Reshaping a minibinder against a DUF1877 protein

The starting design is a 93-residue minibinder that lays three strands against its target, a DUF1877 domain-containing protein from Blastopirellula marina, with loops and helices touching around the edges.

Target: MGVRASLTEISPDAFEQIASGGEPELKDGKRHALDKAWYDYYWMTGSGAAPLKKAITGDCLHPQSSQTLEQFYAGSHDYYAGFASPRFVLELANALSGLTYPDLKQTFAENDRELRDYDWEAFQVLQSAYVEAAAAGNGLMILIA

Starting design: MRVVDFRVYLFYVPAADFFSALVTLTIRRADGSEKYIYIYLPRFPGMSLREARRVERRIRVRVREYLRRYADEDVERLERDIREIMRRVVEER

Computed backbone of the complex, before any changes:
């Protein structure tokens, strides 16, 4: 069993419903699945690291989500659940599009990690999720368990 | 079709100091492909995180029991029944 992440596109209307306590339409949202590799982005620091951590966290719709995220990475909580607004998705899509293979390799090296092929492939999925969602004008629902 | 996994997630929504709950189902189709179903219960009243965790656990238990007995192929009934389970757990808290 490995940690899996999914980023599922949600419409602007669905995001507004979630944020206001209403009932969102979540049927048939495009799902981007990521393996364990991007799970480590939470702990990374240095050049280029901030967009990676933000991308797997989302907007943090509320302060208690930050507590839940911390508990998840500390091993005392079973999952993370968050949202990225359409505006946040657009901003992150731009930031992630600016990260090249050498940039990511440097970030990994600054964290005493070798960038492997599967790490790069996982990043490309994360980048594509944000870029595609941004092009559609969508937000993202982020589930990590 | 076959339900091969389900998960229960809590969300805290600060705009009105409430929790929401999400049940996700992973369905394996006959052709081996997977379908993902999202059943969202909006806002339930502000409560402590500890209370919300109890609600989450009850949802998980009752959904598991329901799925163990579920033999139908009607996805709309599946969604409707699970949403009702979630609603009742929140109302009973």

The binder's first strand makes a backbone hydrogen bond to target Tyr79 and covers target Ala81, Phe83 and Leu143. Its third strand reaches target Thr8, Ile18 and Leu26. All structures and binding outcomes here are computer predictions, not measurements.

Each design is compared with the parent, the best design so far. Swaps are always in the binder, and the residues they touch are the target's.

What does Y38N+E56L do? Tyr38 hydrogen-bonds to Thr8 and lies against Leu26 and Met141, while Glu56 hydrogen-bonds to Tyr79.

Result: The design ranks far lower. Asn38 reaches only Leu26, and Leu56 touches Tyr79 without a hydrogen bond. Losing the ring's broad coverage is a likely cost, though either swap could contribute.

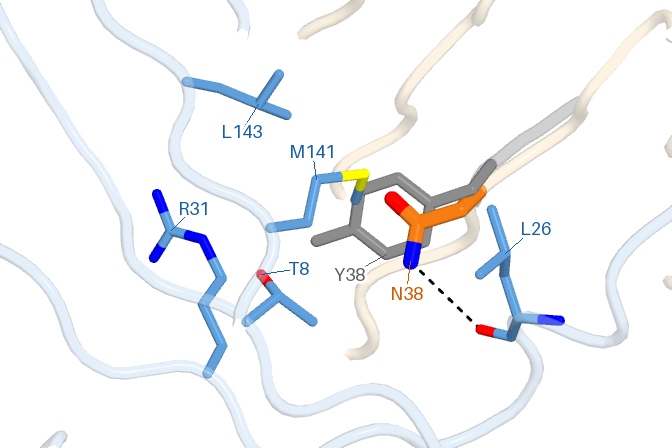
Y38N near target Thr8, Leu26 and Met141, with the old side chain gray, the new one orange and target residues blue. Only one of the repeated predictions is pictured each time, with dashes for its possible hydrogen bonds; only those that persist from model to model count as bonds in the text.

How does Y12N+P14N fare? Tyr12 rests on His62 and Gln64, and Pro14 on Leu61, His62 and Pro63.

Result: The rank is about the same. Asn12 keeps both partners and adds a backbone hydrogen bond to Ser65, while Asn14 only grazes the target. Neither ring seems essential.

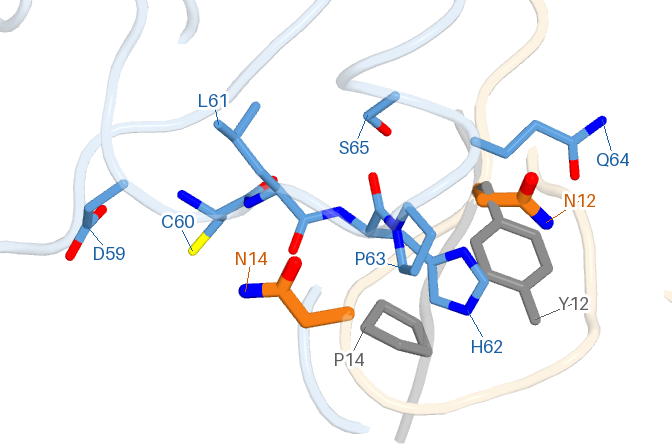
Y12N and P14N beside target Leu61, His62, Pro63 and Gln64.

What about F11R+R43Y? Phe11 covers Ala81 and Phe83, and Arg43 touches Gly21.

Result: This pair is predicted to be very harmful, and the binder's placement becomes too uncertain to read contacts. Putting a charge on a hydrophobic patch is a plausible cause.

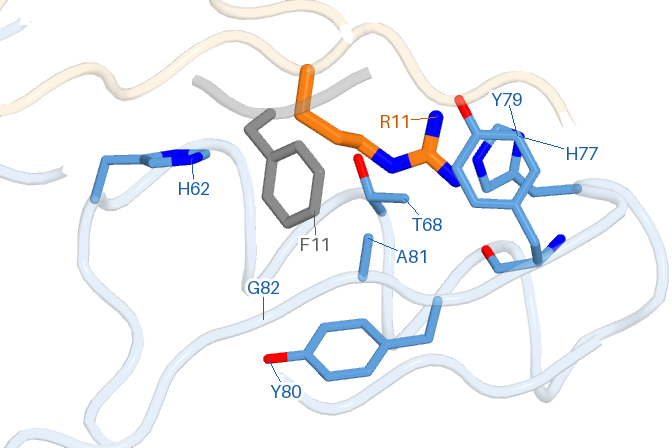
F11R, laid onto the parent's pose, near target Tyr79, Tyr80 and Ala81.

What follows from F11Y+Y40L+P42S? Phe11 sits on Ala81 and Phe83, Tyr40 on Ile18, Pro24 and Leu26, and Pro42 on Gly22 and Glu23.

Result: It ranks lower. Tyr11 trades Ala81 for Ile18, and Leu40 gives up Pro24 and Leu26. Ser42 gains hydrogen bonds to the target's backbone, which apparently cannot offset the disturbed packing.

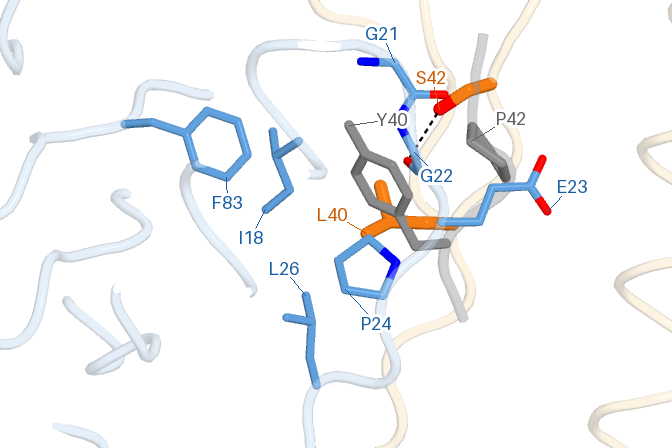
Y40L and P42S among target Ile18, Gly22, Pro24 and Leu26.

What happens with Y9M+P14Q? Tyr9 spans Tyr79, Ala81, Leu143 and Ala145, and Pro14 lies along Leu61 to Pro63.

Result: The swaps are predicted to be harmless. Met9 keeps all but Ala145, and Gln14 keeps only Pro63. Flexible, hydrophobic methionine seems an adequate substitute for tyrosine.

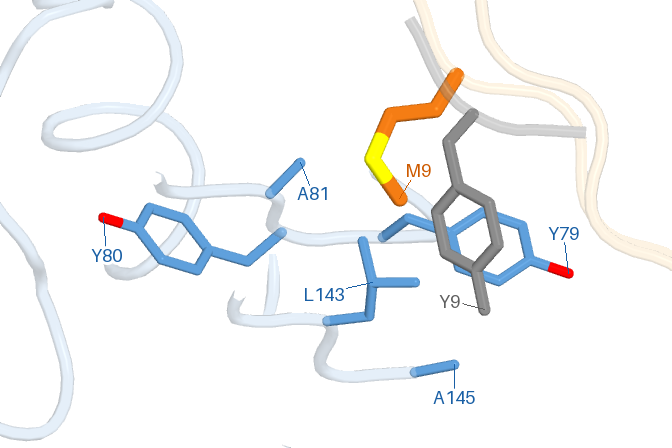
Y9M against target Tyr79, Ala81, Leu143 and Ala145.

How does A15R+L22I+T24E compare? Ala15 has no lasting contact, Leu22 touches Met141 and Leu143, and Thr24 brushes Leu143.

Result: It ranks higher and becomes the parent. Glu24 forms a salt bridge with Arg4, and the binder's Arg7 now reaches Ala145. Ile22 makes little contact and Arg15 nothing steady, so the new charge pair is a likely, though unisolated, contributor.

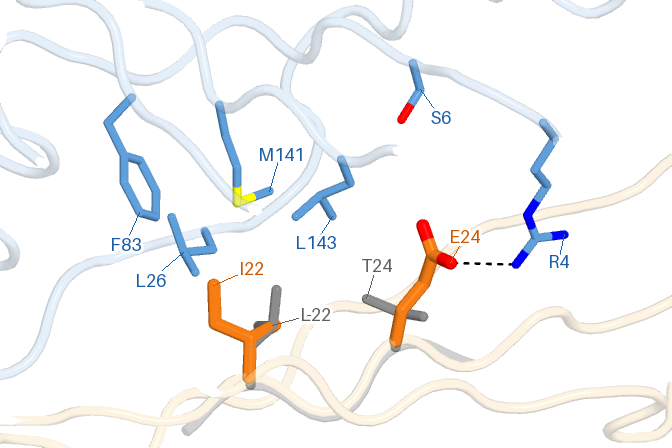
L22I and T24E near target Arg4, Met141 and Leu143.

What does Y9F+E56R bring? Tyr9 covers the patch from Tyr79 to Ala145, and Glu56 hydrogen-bonds to Tyr79, next to acidic Asp78.

Result: The pair is predicted to be helpful, and this design is the new parent. Phe9 adds Ile144 to the old contacts, Arg56 forms a salt bridge with Asp78, and the binder's Arg7 shifts to hydrogen-bond with Ser6 and the Arg4 backbone. Shedding a hydroxyl on a nonpolar patch and reversing a charge beside an acid could both help.

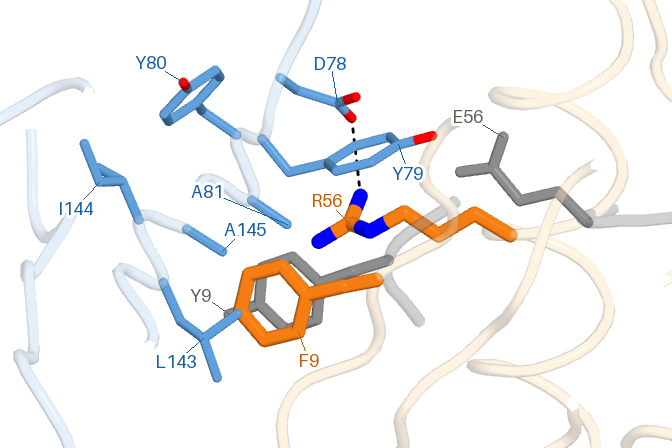
Y9F and E56R with target Asp78, Tyr79, Leu143 and Ile144.

What comes of F9Y+I22L+R56K? Phe9 lies on the patch that includes Ile144, Ile22 grazes Met141, and Arg56 pairs with Asp78.

Result: The design ranks lower, and its pose shifts. Tyr9 loses Tyr79 and Ile144, Leu22 touches Leu143, and Lys56 leaves Asp78 for Ser76. The binder's Arg7 also loses hydrogen bonds, so the cost may be spread widely.

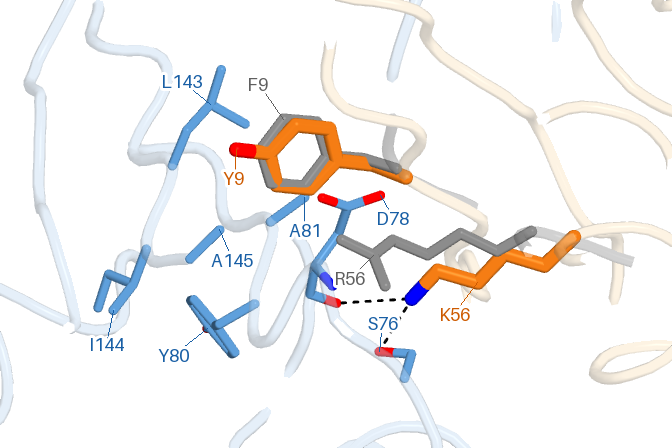
F9Y and R56K near target Ser76, Asp78, Ala81 and Ile144.

Where does V13F+Y36G land? Val13 touches Ser20 and Gly21, while Tyr36 leans on Arg31 and hydrogen-bonds to it.

Result: These swaps are predicted to be harmful. Phe13 turns toward Ile18, His62 and Phe83, and Gly36 hardly reaches Arg31. The bulkier loop residue or the missing ring could be responsible.

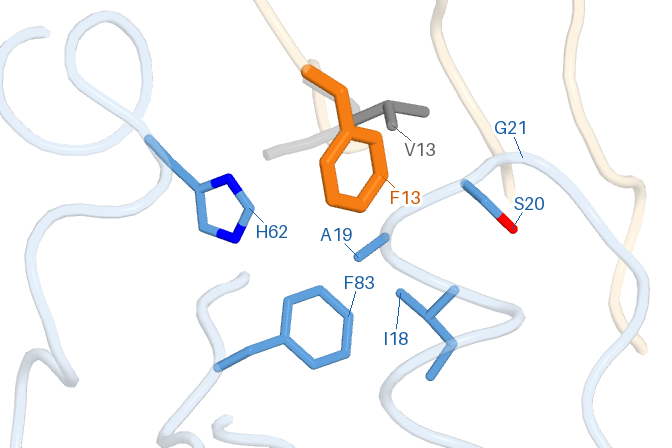
V13F among target Ile18, Ser20, His62 and Phe83.

And F9L+R15E? Phe9 covers its hydrophobic patch. In this parent, Arg15 has a salt bridge with Glu16, plus packing and a backbone hydrogen bond with Ala19.

Result: It ranks lower. Leu9 misses Ile144, and Glu15 only brushes His62. Repulsion from Glu16 may dislodge the loop, and the smaller leucine may add to the loss.

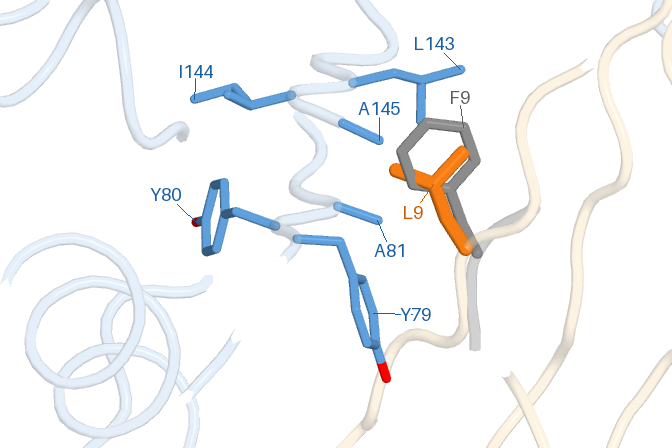
F9L against target Tyr79, Ala81, Leu143 and Ile144.

What is the effect of Y12I+I22V+R53K? Tyr12 touches His62 and Gln64, Ile22 grazes Met141, and Arg53 meets His77 and the Ser76 backbone.

Result: The rank barely moves. Ile12 and Lys53 preserve those contacts, while Val22 has no steady partner. The binder's Arg56 loses its bridge to Asp78, suggesting that this bond is not indispensable.

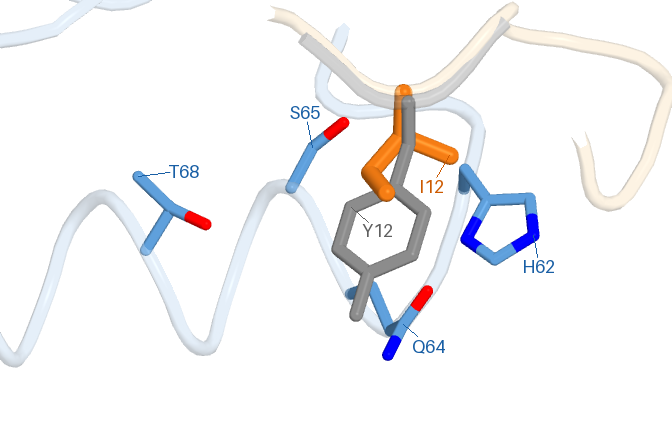
Y12I beside target His62 and Gln64.

How about R7K+F11Y? Arg7 hydrogen-bonds to Ser6 and the backbones of Arg4 and Leu143, despite lying near positive Arg31. Phe11 contacts Ile18, Ala81 and Phe83.

Result: This design ranks lower. Lys7 moves to Ala145, probably because its single amine cannot reproduce arginine's network. Tyr11 keeps the same partners, though its hydroxyl may suit them poorly.

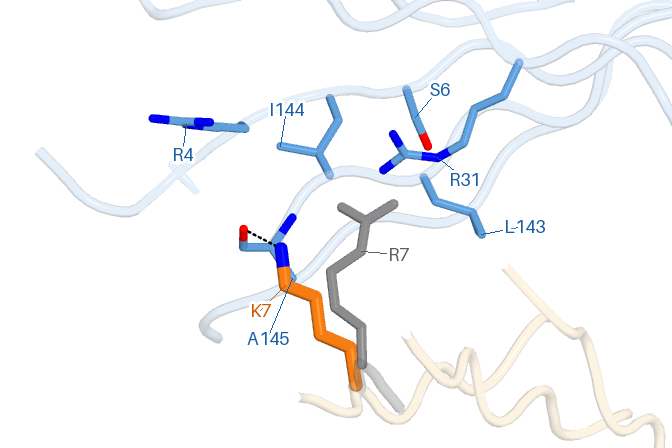
R7K near target Arg4, Ser6, Leu143 and Ala145.

What does Y12D+P42V+R56M change? Tyr12 rests on His62 and Gln64, Pro42 skims Gly21 to Glu23, and Arg56 engages Asp78 and Tyr79.

Result: The combination is predicted to be harmful. Asp12 loses Gln64, and Val42 settles on Gly22 and Glu23. Met56 keeps only Tyr79, though the binder's Arg60 takes over Asp78. Loosened contacts in the loop after position 12 may matter, but no single cause stands out.

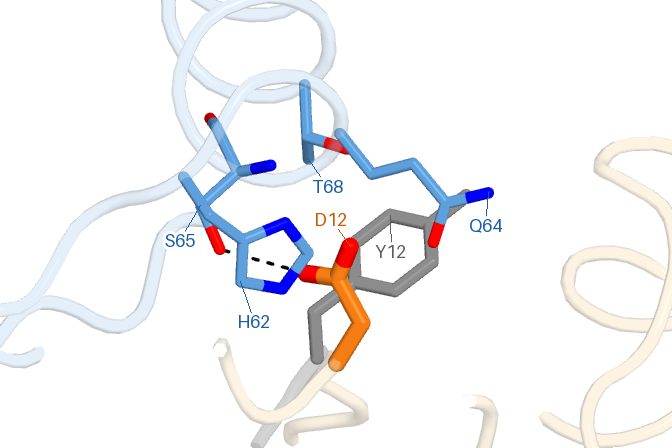
Y12D beside target His62 and Gln64.

How does R15K+R43S rank? Arg15 engages Glu16 and Ala19, and Arg43 touches Gly21.

Result: It is level with the parent. Lys15 keeps the same interactions, and Ser43 hydrogen-bonds to the Gly21 backbone. Either positive side chain seems to serve opposite Glu16.

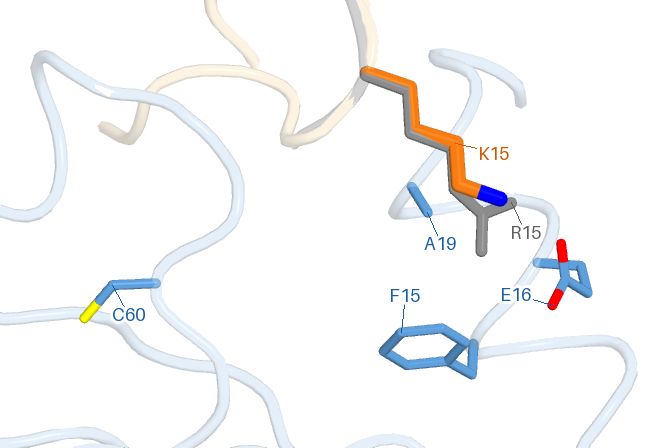
R15K near target Glu16 and Ala19.

What happens with Y12R+R57Y? Tyr12 lies on His62 and Gln64, while Arg57 has no regular partner.

Result: The swaps are predicted to be harmless. Arg12 keeps both contacts and hydrogen-bonds to Gln64, and Tyr57 stays unengaged. The extra bond may add little because water competes for it.

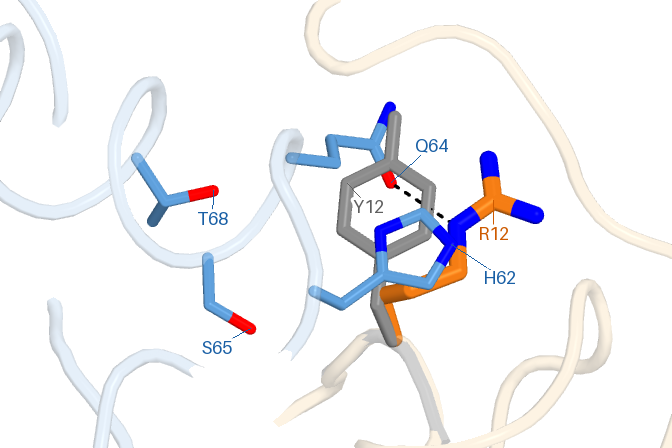
Y12R beside target His62 and Gln64.

What about V13I+P42A? Val13 touches Ser20 and Gly21, and Pro42 skims the Gly21 loop.

Result: There is little change in rank. Ile13 adds Ala19, and Ala42 remains peripheral. Binder Tyr36 loses its hydrogen bond to Arg31 and binder Arg83 its bridge to Glu23, so both bonds may be expendable.

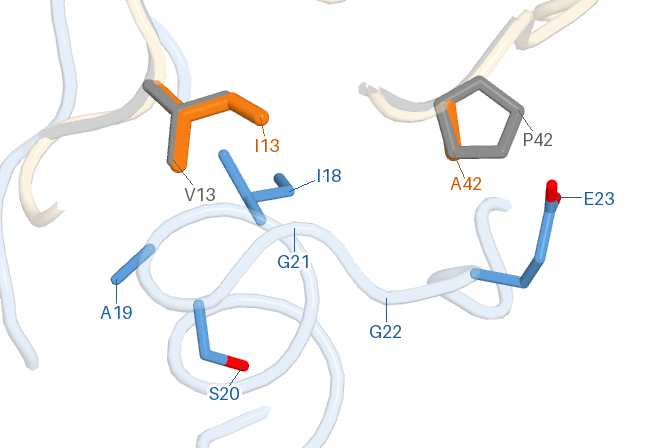
V13I and P42A along target Ala19, Ser20, Gly21 and Glu23.

How does Y36W+Y40W fare? Tyr36 hydrogen-bonds to Arg31, and Tyr40 covers Ile18, Glu23 and Pro24.

Result: It ranks about the same. Trp36 still leans on Arg31 without the hydrogen bond, and Trp40 extends to Leu26 and Met141. Both sites seem to accept a larger ring without rewarding it.

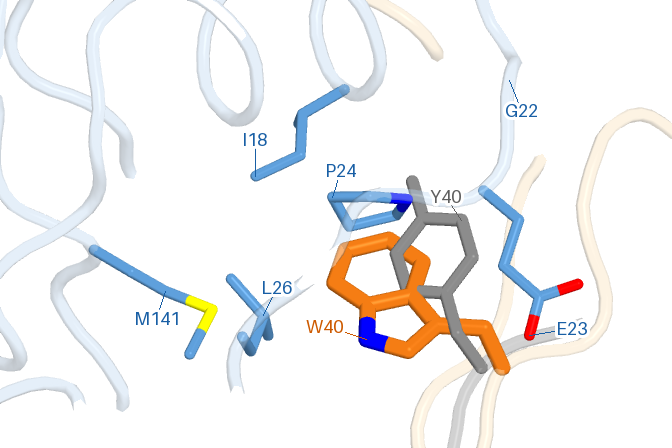
Y40W among target Ile18, Pro24, Leu26 and Met141.

The best design overall carries Y9F+A15R+L22I+T24E+E56R. It ranks far higher than the start, with a confidently predicted interface in which binder Glu24 now pairs with target Arg31.

Final design: MRVVDFRVFLFYVPRADFFSAIVELTIRRADGSEKYIYIYLPRFPGMSLREARRVRRRIRVRVREYLRRYADEDVERLERDIREIMRRVVEER

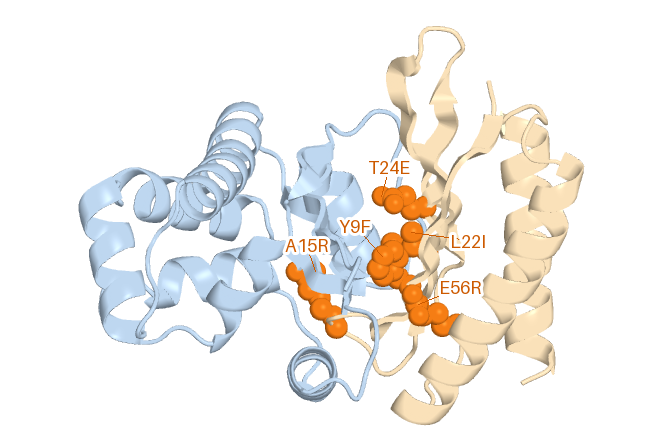
The final complex, with the target pale blue, the binder pale orange and side chains that differ from the start as orange spheres.

What does this target want? Since every design combines swaps, individual preferences are inferences. The predictions favor a hydrophobic center: phenylalanine at binder positions 9 and 11 over the target's Ala81, Phe83 and Leu143, tyrosine at 38 against Thr8, Leu26 and Met141, and aromatic rings at 36 and 40.

Around that center, they favor Arg7 for hydrogen bonding, a positive residue at 15 facing target Glu16, Glu24 near the target's arginines, and Arg56 beside target Asp78 and Tyr79. Binder positions 12, 14, 22, 42 and 43 look more forgiving. The changes to avoid, each seen only in lower-ranking designs, are arginine or tyrosine at 11, small replacements for the rings at 36, 38 and 40, a bulky ring at 13, lysine at 7, and acids at 12 or 15.